# Fitting a minibinder to a Methylobacterium Tat pathway signal protein

The starting design was an 85-residue minibinder that laid its strands against the target, a Tat pathway signal protein from Methylobacterium. All structures and outcomes here came from computation, with nothing measured at the bench.

Target sequence: MRFIGLALALACGTASGAEARHAAPPRDLECRDIRRLGDNFLLDLRIRLVFSRARHSYVRLENTGRGWQPVAERPYLAVEPTRIVLADNPSFTTYIERLTGDYYHVDRTGAGLSVWGRCALVGGLNRLF

Starting binder: NVVIVIFPHKKESKEPSSEEFIKGIKKLSEKAKKELLEALKELEKELEKNPDYGADIFVVDNETEKYMSDELDLESVKEAIKILE

Predicted structure:
């Protein structure tokens, strides 16, 4: 399956000075060592997040040992100085701590899976993002 | 399979460097090179219509487990097409 997302954003978004740097998501993250919250059981799952600032979204790819597969394009909620919030709703929250790279998906319903892991920049870059 | 994601966007004022991207495309499988060529030709058309635009590109070649990402301008896209043709 191929994803070719060609989107032309016409909205003129501007950001000021130093705050603009914290408002931008990273381009591409890989999140590894995904573990079940609570007992830290290591899942056979890697996640890759490919961000588009212009679309205010990201493409999530998953790898369960048979290669990377795109799952969907989703809006992200916020990019803050200390974290990137992918989702925050009554059913769950998903966010990334920027200084540590820690990834969290926390289920709020009691019926879903909660996990945590570690994200880093793709391409051998430093872990800060 | 091959995953290619392209996000066109209005350029910042700095010039991007494509040297690492050009090196990376030579290492792709033949299938990935063919698919990338097709995607870059489509991107070239879009960037020619919008000279203030560049694009972020992300490529994953599942056969070799190689990946690459970069920010490209029209000139970098044209150079990559030349190499892949």
């Amino acid at each position: 399956m191929r994803f070719i997302g060609l989107a032309l954003a016409l909205a003129c978004g501007t950001a000021s000075g130093a705050e603009a740097r914290h408002a931008a998501p990273p381009r591409d993250l890989e999140c590894r060592d995904i573990r079940r919250l609570g007992d830290n059981f290591l899942l056979d799952l890697r996640i890759r997040l490919v961000f588009s600032r212009a679309r205010h979204s990201y493409v999530r790819l998953e790898n369960t040992g048979r290669g990377w597969q795109p799952v969907a394009e989703r809006p992200y909620l916020a990019v803050e100085p200390t974290r990137i919030v992918l989702a925050d709703n009554p059913s769950f929250t998903t966010y990334i701590e920027r200084l540590t790279g820690d990834y969290y998906h926390v289920d709020r319903t009691g019926a879903g899976l909660s996990v945590w892991g570690r994200c880093a920049l793709v391409g051998g870059l430093n872990r800060l993002f | 399979n091959v995953v290619i994601v392209i996000f066109p966007h209005k350029k910042e004022s700095k010039e991007p460097s494509s040297e690492e991207f050009i090196k990376g495309i030579k290492k792709l499988s033949e299938k990935a090179k063919k698919e990338l060529l097709e995607a870059l030709k489509e991107l070239e058309k879009e960037l020619e219509k919008n000279p203030d635009y560049g694009a972020d590109i992300f490529v994953v070649d599942n056969e070799t487990e190689k990946y690459m990402s970069d920010e490209l301008d029209l000139e970098s896209v044209k150079e990559a097409i030349k190499i892949l043709e």

On the binder's first strand, F7 nestled among target V50, F51, S52, R55 and V59. On the second, D56 formed a salt bridge with target R27, F58 covered target R27, D28 and V50, and V60 met target W68. Binder N62, in the next loop, also reached W68, while Y67 on the third strand lay against target R48, V122 and G123.

## The N-terminus and the strand face

The first binder mutation, N1V, was one to drop, with worse predicted binding than the start. N1 had only grazed target M1, W68 and Q69, yet the valine variant could not be placed reliably. Such light contacts did not explain the loss.

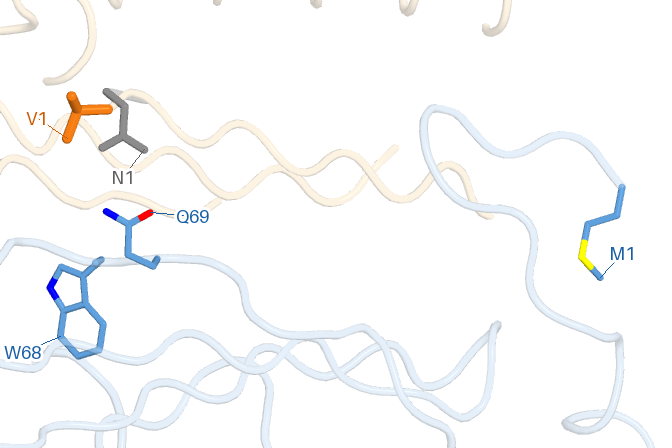
Binder N1V beside target M1, W68 and Q69, with the old side chain gray, the new one orange and target residues blue. In every panel, a dashed line is a polar contact in that particular model; the description keeps to bonds found in a majority of the models.

In the modelled complex, the F7Y variant bound less favorably than the start. F7 had occupied the patch around target V50, F51 and V59, and with tyrosine no dependable pose emerged. The added hydroxyl may have been costly to bury against these nonpolar residues.

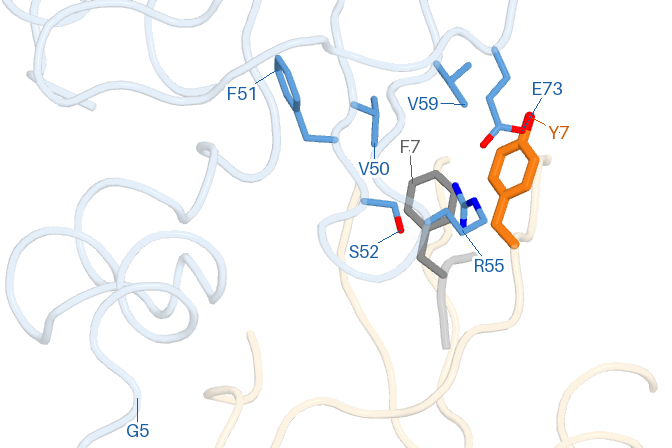
F7Y with target G5, V50, F51, S52, R55, V59 and E73.

N62W weakened predicted binding. The asparagine had rested on target G67 and W68 and hydrogen-bonded to the W68 backbone, whereas the variant's placement was uncertain. A bulky indole probably could not reproduce that compact polar contact.

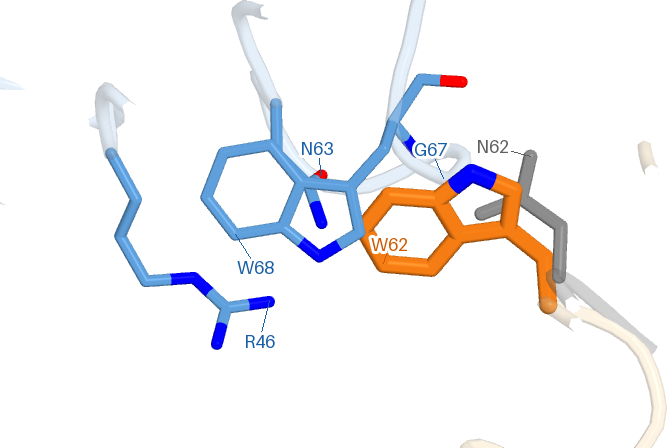
N62W laid onto the earlier design's pose, with target R46, N63, G67 and W68.

With V60L in place, the binder outperformed the start in the prediction. Both side chains sat against target W68, so leucine's extra reach may simply have fitted the indole better. This design became the current lead.

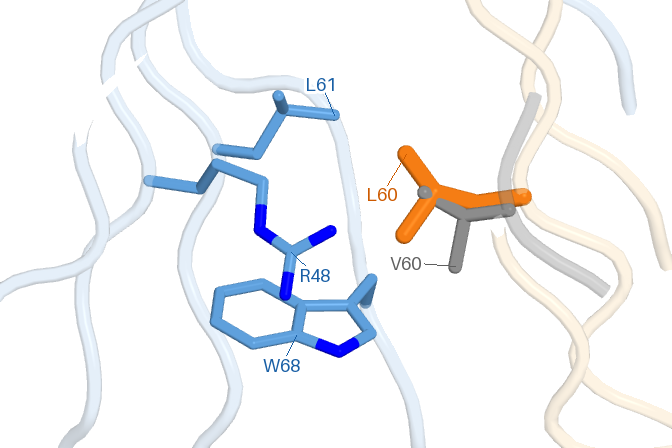
V60L with target R48, L61 and W68.

On this prediction, F7T, F58Q and Y67F together would make binding much weaker than the current lead's. They removed the rings that met target V50 from binder positions 7 and 58, plus the hydroxyl of Y67, a residue now hydrogen-bonded to target D28. No convincing pose remained, and the blame could not be divided.

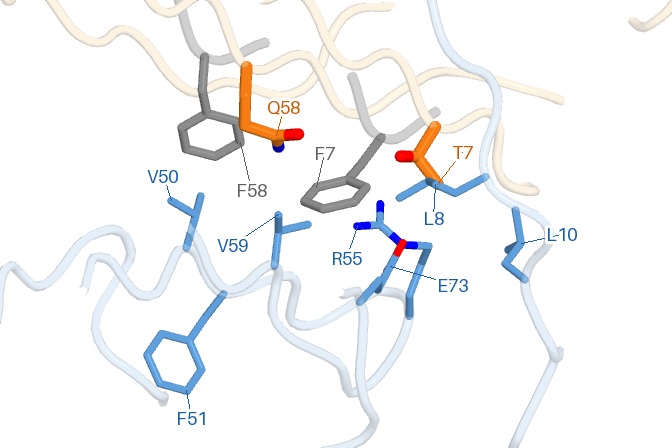
F7T and F58Q with target L8, L10, V50, F51, R55, V59 and E73.

## The first strand and second helix

The design combining I4Q, E38V and E42I was a discard, predicted to bind far worse. Binder I4 had just brushed the target's own I4, and neither helix glutamate held a steady contact in the current lead. The variant had no reliable placement, perhaps because exchanging polar and nonpolar residues disturbed the binder's fold.

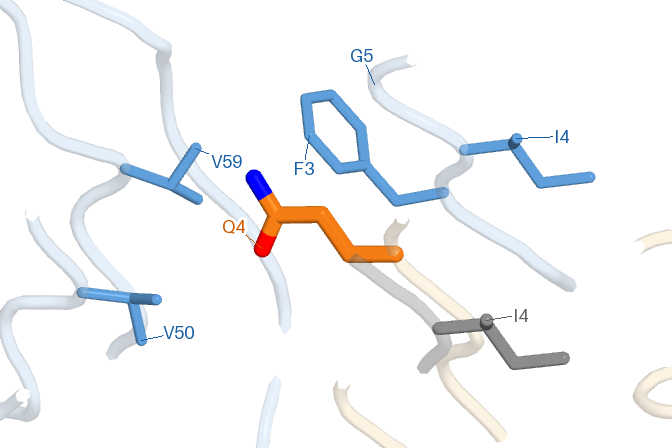
I4Q laid onto the earlier design's pose, with target F3, I4, G5, V50 and V59.

Modelled with the target, the design carrying F7I, E46D and N50I bound far less favorably than the current lead. Of these binder residues, only F7 had touched the target consistently. Losing its ring was a plausible reason that no clear pose formed, although that mutation was not tested alone.

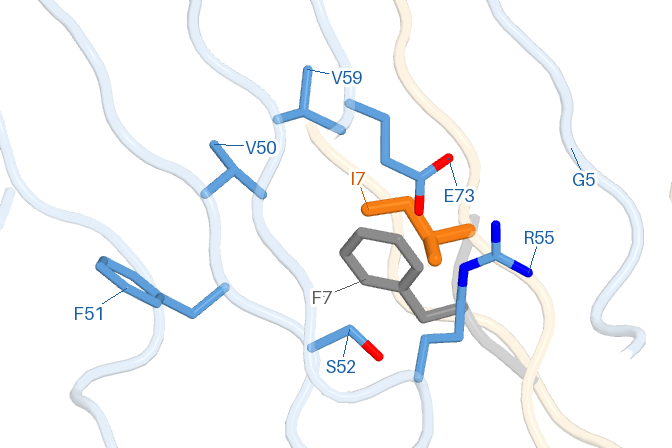
F7I with target G5, V50, F51, S52, R55, V59 and E73.

A39I weakened computed binding. The helix alanine had no regular partner, whereas isoleucine reached target I4, and binder P8 picked up target A7. These gains did not explain the decline, a reminder that added contact need not improve a design.

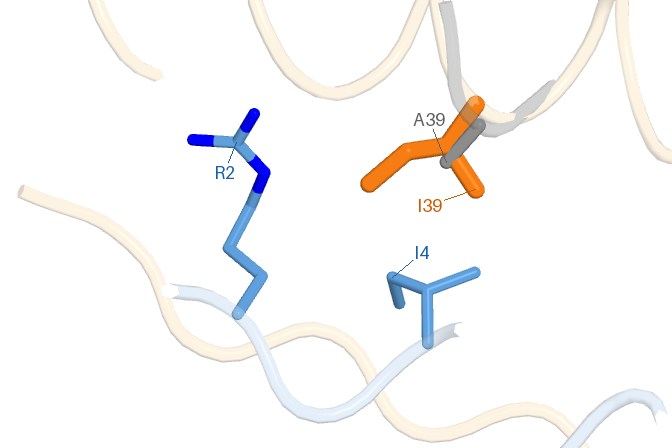
A39I with target R2 and I4.

With I4K in place, the binder was predicted to fall far short of the current lead. A faint contact with target I4 gave way to an unresolved pose. As with the earlier glutamine, a polar side chain here may have upset the binder's own packing.

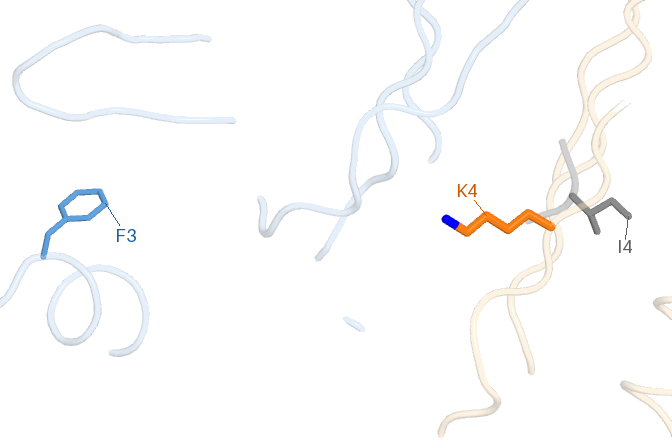
I4K with target F3.

By the prediction, P8I would make binding stronger. Proline had leaned on target L6, while isoleucine only skimmed target A7 in a shifted pose. Side-chain contacts did not account for the gain, but replacing proline restores a backbone NH and may have relaxed the strand. P8I joined V60L in the current lead.

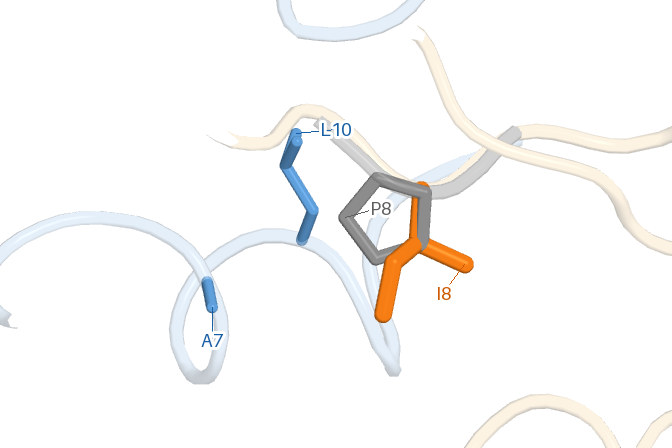
P8I with target A7 and L10, the old binder laid onto the new pose.

## The third strand and the wider interface

The Y67E variant brought no predicted gain or loss. Tyrosine had hydrogen-bonded to target D28 and lain against R48 and V122; glutamate formed a salt bridge with R48 but sat near the negative D28. As the pose shifted, binder V3 reached target W68, F7 reached target E73, and I8 made a backbone hydrogen bond to target R55. Meanwhile, binder D56 lost its bridge to target R27, and F58 left target R27 and D28. The trades apparently cancelled, and the current lead stayed.

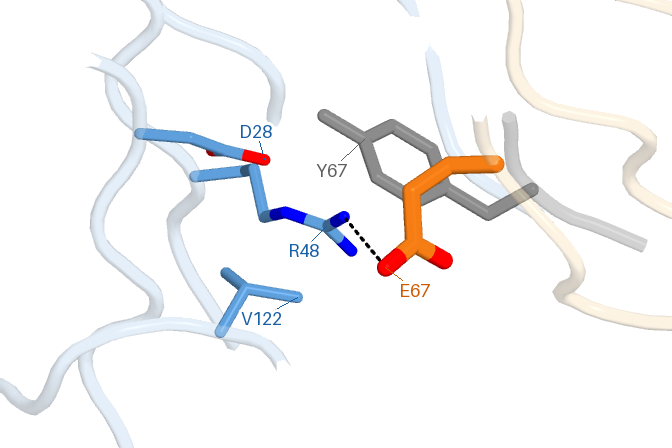
Y67E with target D28, R48 and V122.

In the computed complex, the E15L variant bound much less favorably than the current lead. Neither residue at this loop position engaged the target steadily. Binder L60 lost a contact it had by then with target R48, but that hardly explained so large a drop.

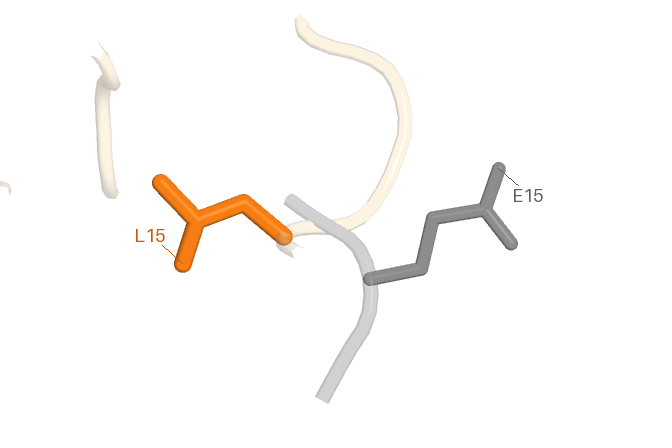
E15L, the old binder laid onto the new pose, with no target residue near enough to draw.

Together, L60V, K66R and S69K sharply weakened predicted binding. Binder L60 had touched target R48 and W68, K66 had no steady partner, and S69 had grazed target R27. The variant could not be positioned with confidence. Undoing V60L probably contributed, though its share was not isolated.

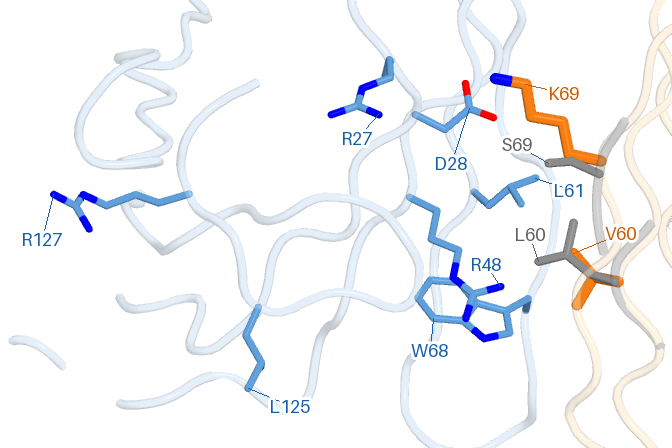
L60V and S69K with target R27, D28, R48, L61, W68, L125 and R127.

With F7D in place, the modelled binder badly underperformed the current lead. The ring's contacts around target V50, F51 and V59 gave way to an uncertain pose. A short, charged aspartate was presumably a poor substitute there, even with target R55 nearby.

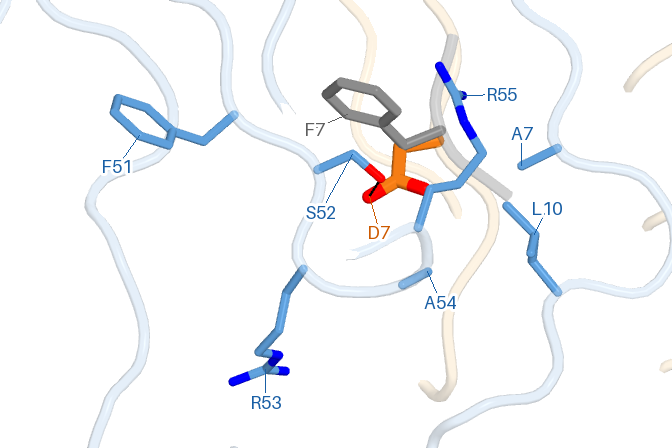
F7D with target A7, L10, F51, S52, R53, A54 and R55.

On this prediction, G54A, Y67E and S69R together would make binding stronger. Binder position 54 had no steady contact before or after, and E67 again paired with target R48 near D28. Where serine had grazed target R27, binder R69 lay against it despite their like charges and hydrogen-bonded to the backbones of target R27 and F51.

The pose shifted, giving binder V3, F7 and I8 the same gains as with Y67E alone, this time without losing the D56 salt bridge. Binder F58 left target R27 and D28, and L60 left target R48. Since Y67E alone had been neutral, arginine's backbone bonds were an attractive explanation, but G54A or the combination could have mattered too. All three mutations entered the current lead.

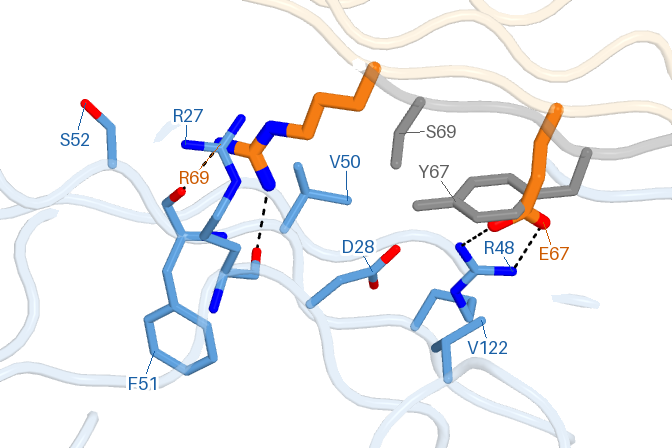
Y67E and S69R with target R27, D28, R48, V50, F51, S52 and V122.

## Binder position 7 and the surrounding contacts

F7Y in this background was one to drop, with far worse predicted binding. Tyrosine hydrogen-bonded to the backbones of target V50 and V59 but gave up packing against V50, F51 and E73, and binder I8 lost its bond to target R55. The new polar contacts seemingly did not repay the lost fit.

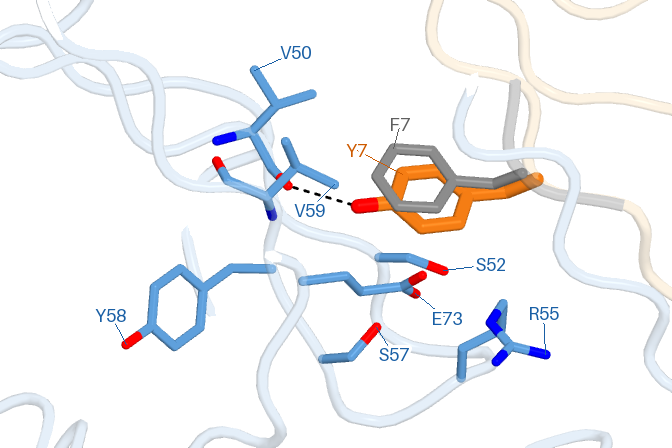
F7Y with target V50, S52, R55, S57, Y58, V59 and E73.

In the modelled complex, the design with I8P, E67Y and R69S bound far less favorably than the current lead. Proline lost the contacts with target L6 and R55, tyrosine traded the target R48 salt bridge for its earlier contacts, and serine merely brushed target R27 and D28. The pose moved, and although binder F58 regained target R27, it left L61, while binder V3 and F7 left target W68 and E73, respectively. This supported the three replaced residues as a set.

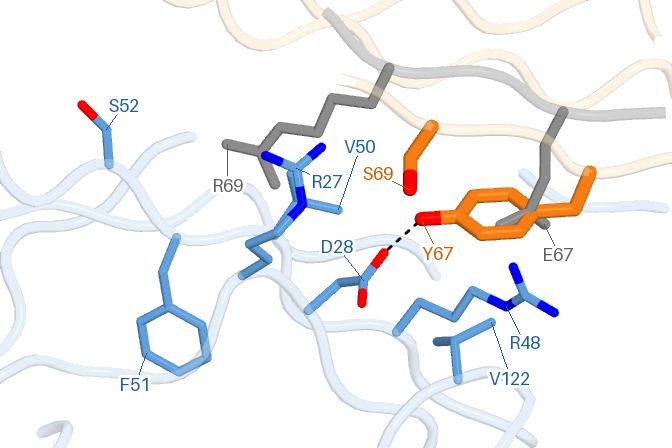
E67Y and R69S with target R27, D28, R48, V50, F51, S52 and V122.

Combining V3I, F7Q and N62Y greatly weakened expected binding. Binder V3 had fitted against target L61, W68 and P70, F7 had filled its usual patch, and N62 had bonded to the target W68 backbone. No trustworthy pose survived. That agreed with earlier losses at positions 7 and 62 but said little about V3I itself.

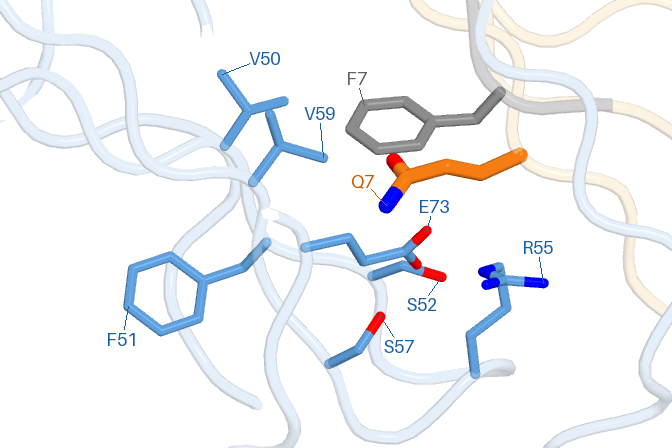
F7Q with target V50, F51, S52, R55, S57, V59 and E73.

## The interface as a whole

The best design carried P8I, G54A, V60L, Y67E and S69R. It was predicted to bind far better than the start, with a confidently modelled interface.

Final binder: NVVIVIFIHKKESKEPSSEEFIKGIKKLSEKAKKELLEALKELEKELEKNPDYAADIFVLDNETEKEMRDELDLESVKEAIKILE

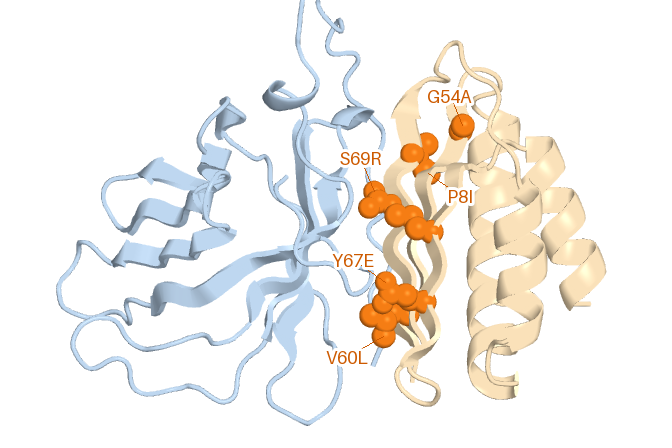
The whole final complex, with the target pale blue, the binder pale orange and side chains that differ from the start as orange spheres.

The predictions favored a largely nonpolar strand face anchored by binder F7, against target V50, F51, S52, R55, V59 and E73. Every design that replaced this phenylalanine fared worse, even with tyrosine. Leucine was preferred to valine at binder position 60, beside target W68, and isoleucine to proline at position 8. Binder V3, V5 and F58 completed the nonpolar surface.

Around it, the predictions favored well-placed polar side chains: binder N62 at the target W68 backbone, D56 opposite target R27, E67 opposite target R48, and R69 reaching the target R27 and F51 backbones. Support for E67 and R69 came only from combined mutations. The predictions argued against bulky aromatics at binder position 62, lysine at position 4, and assuming that positions with little target contact, such as 1, 15 and 39, could freely take branched hydrophobic side chains.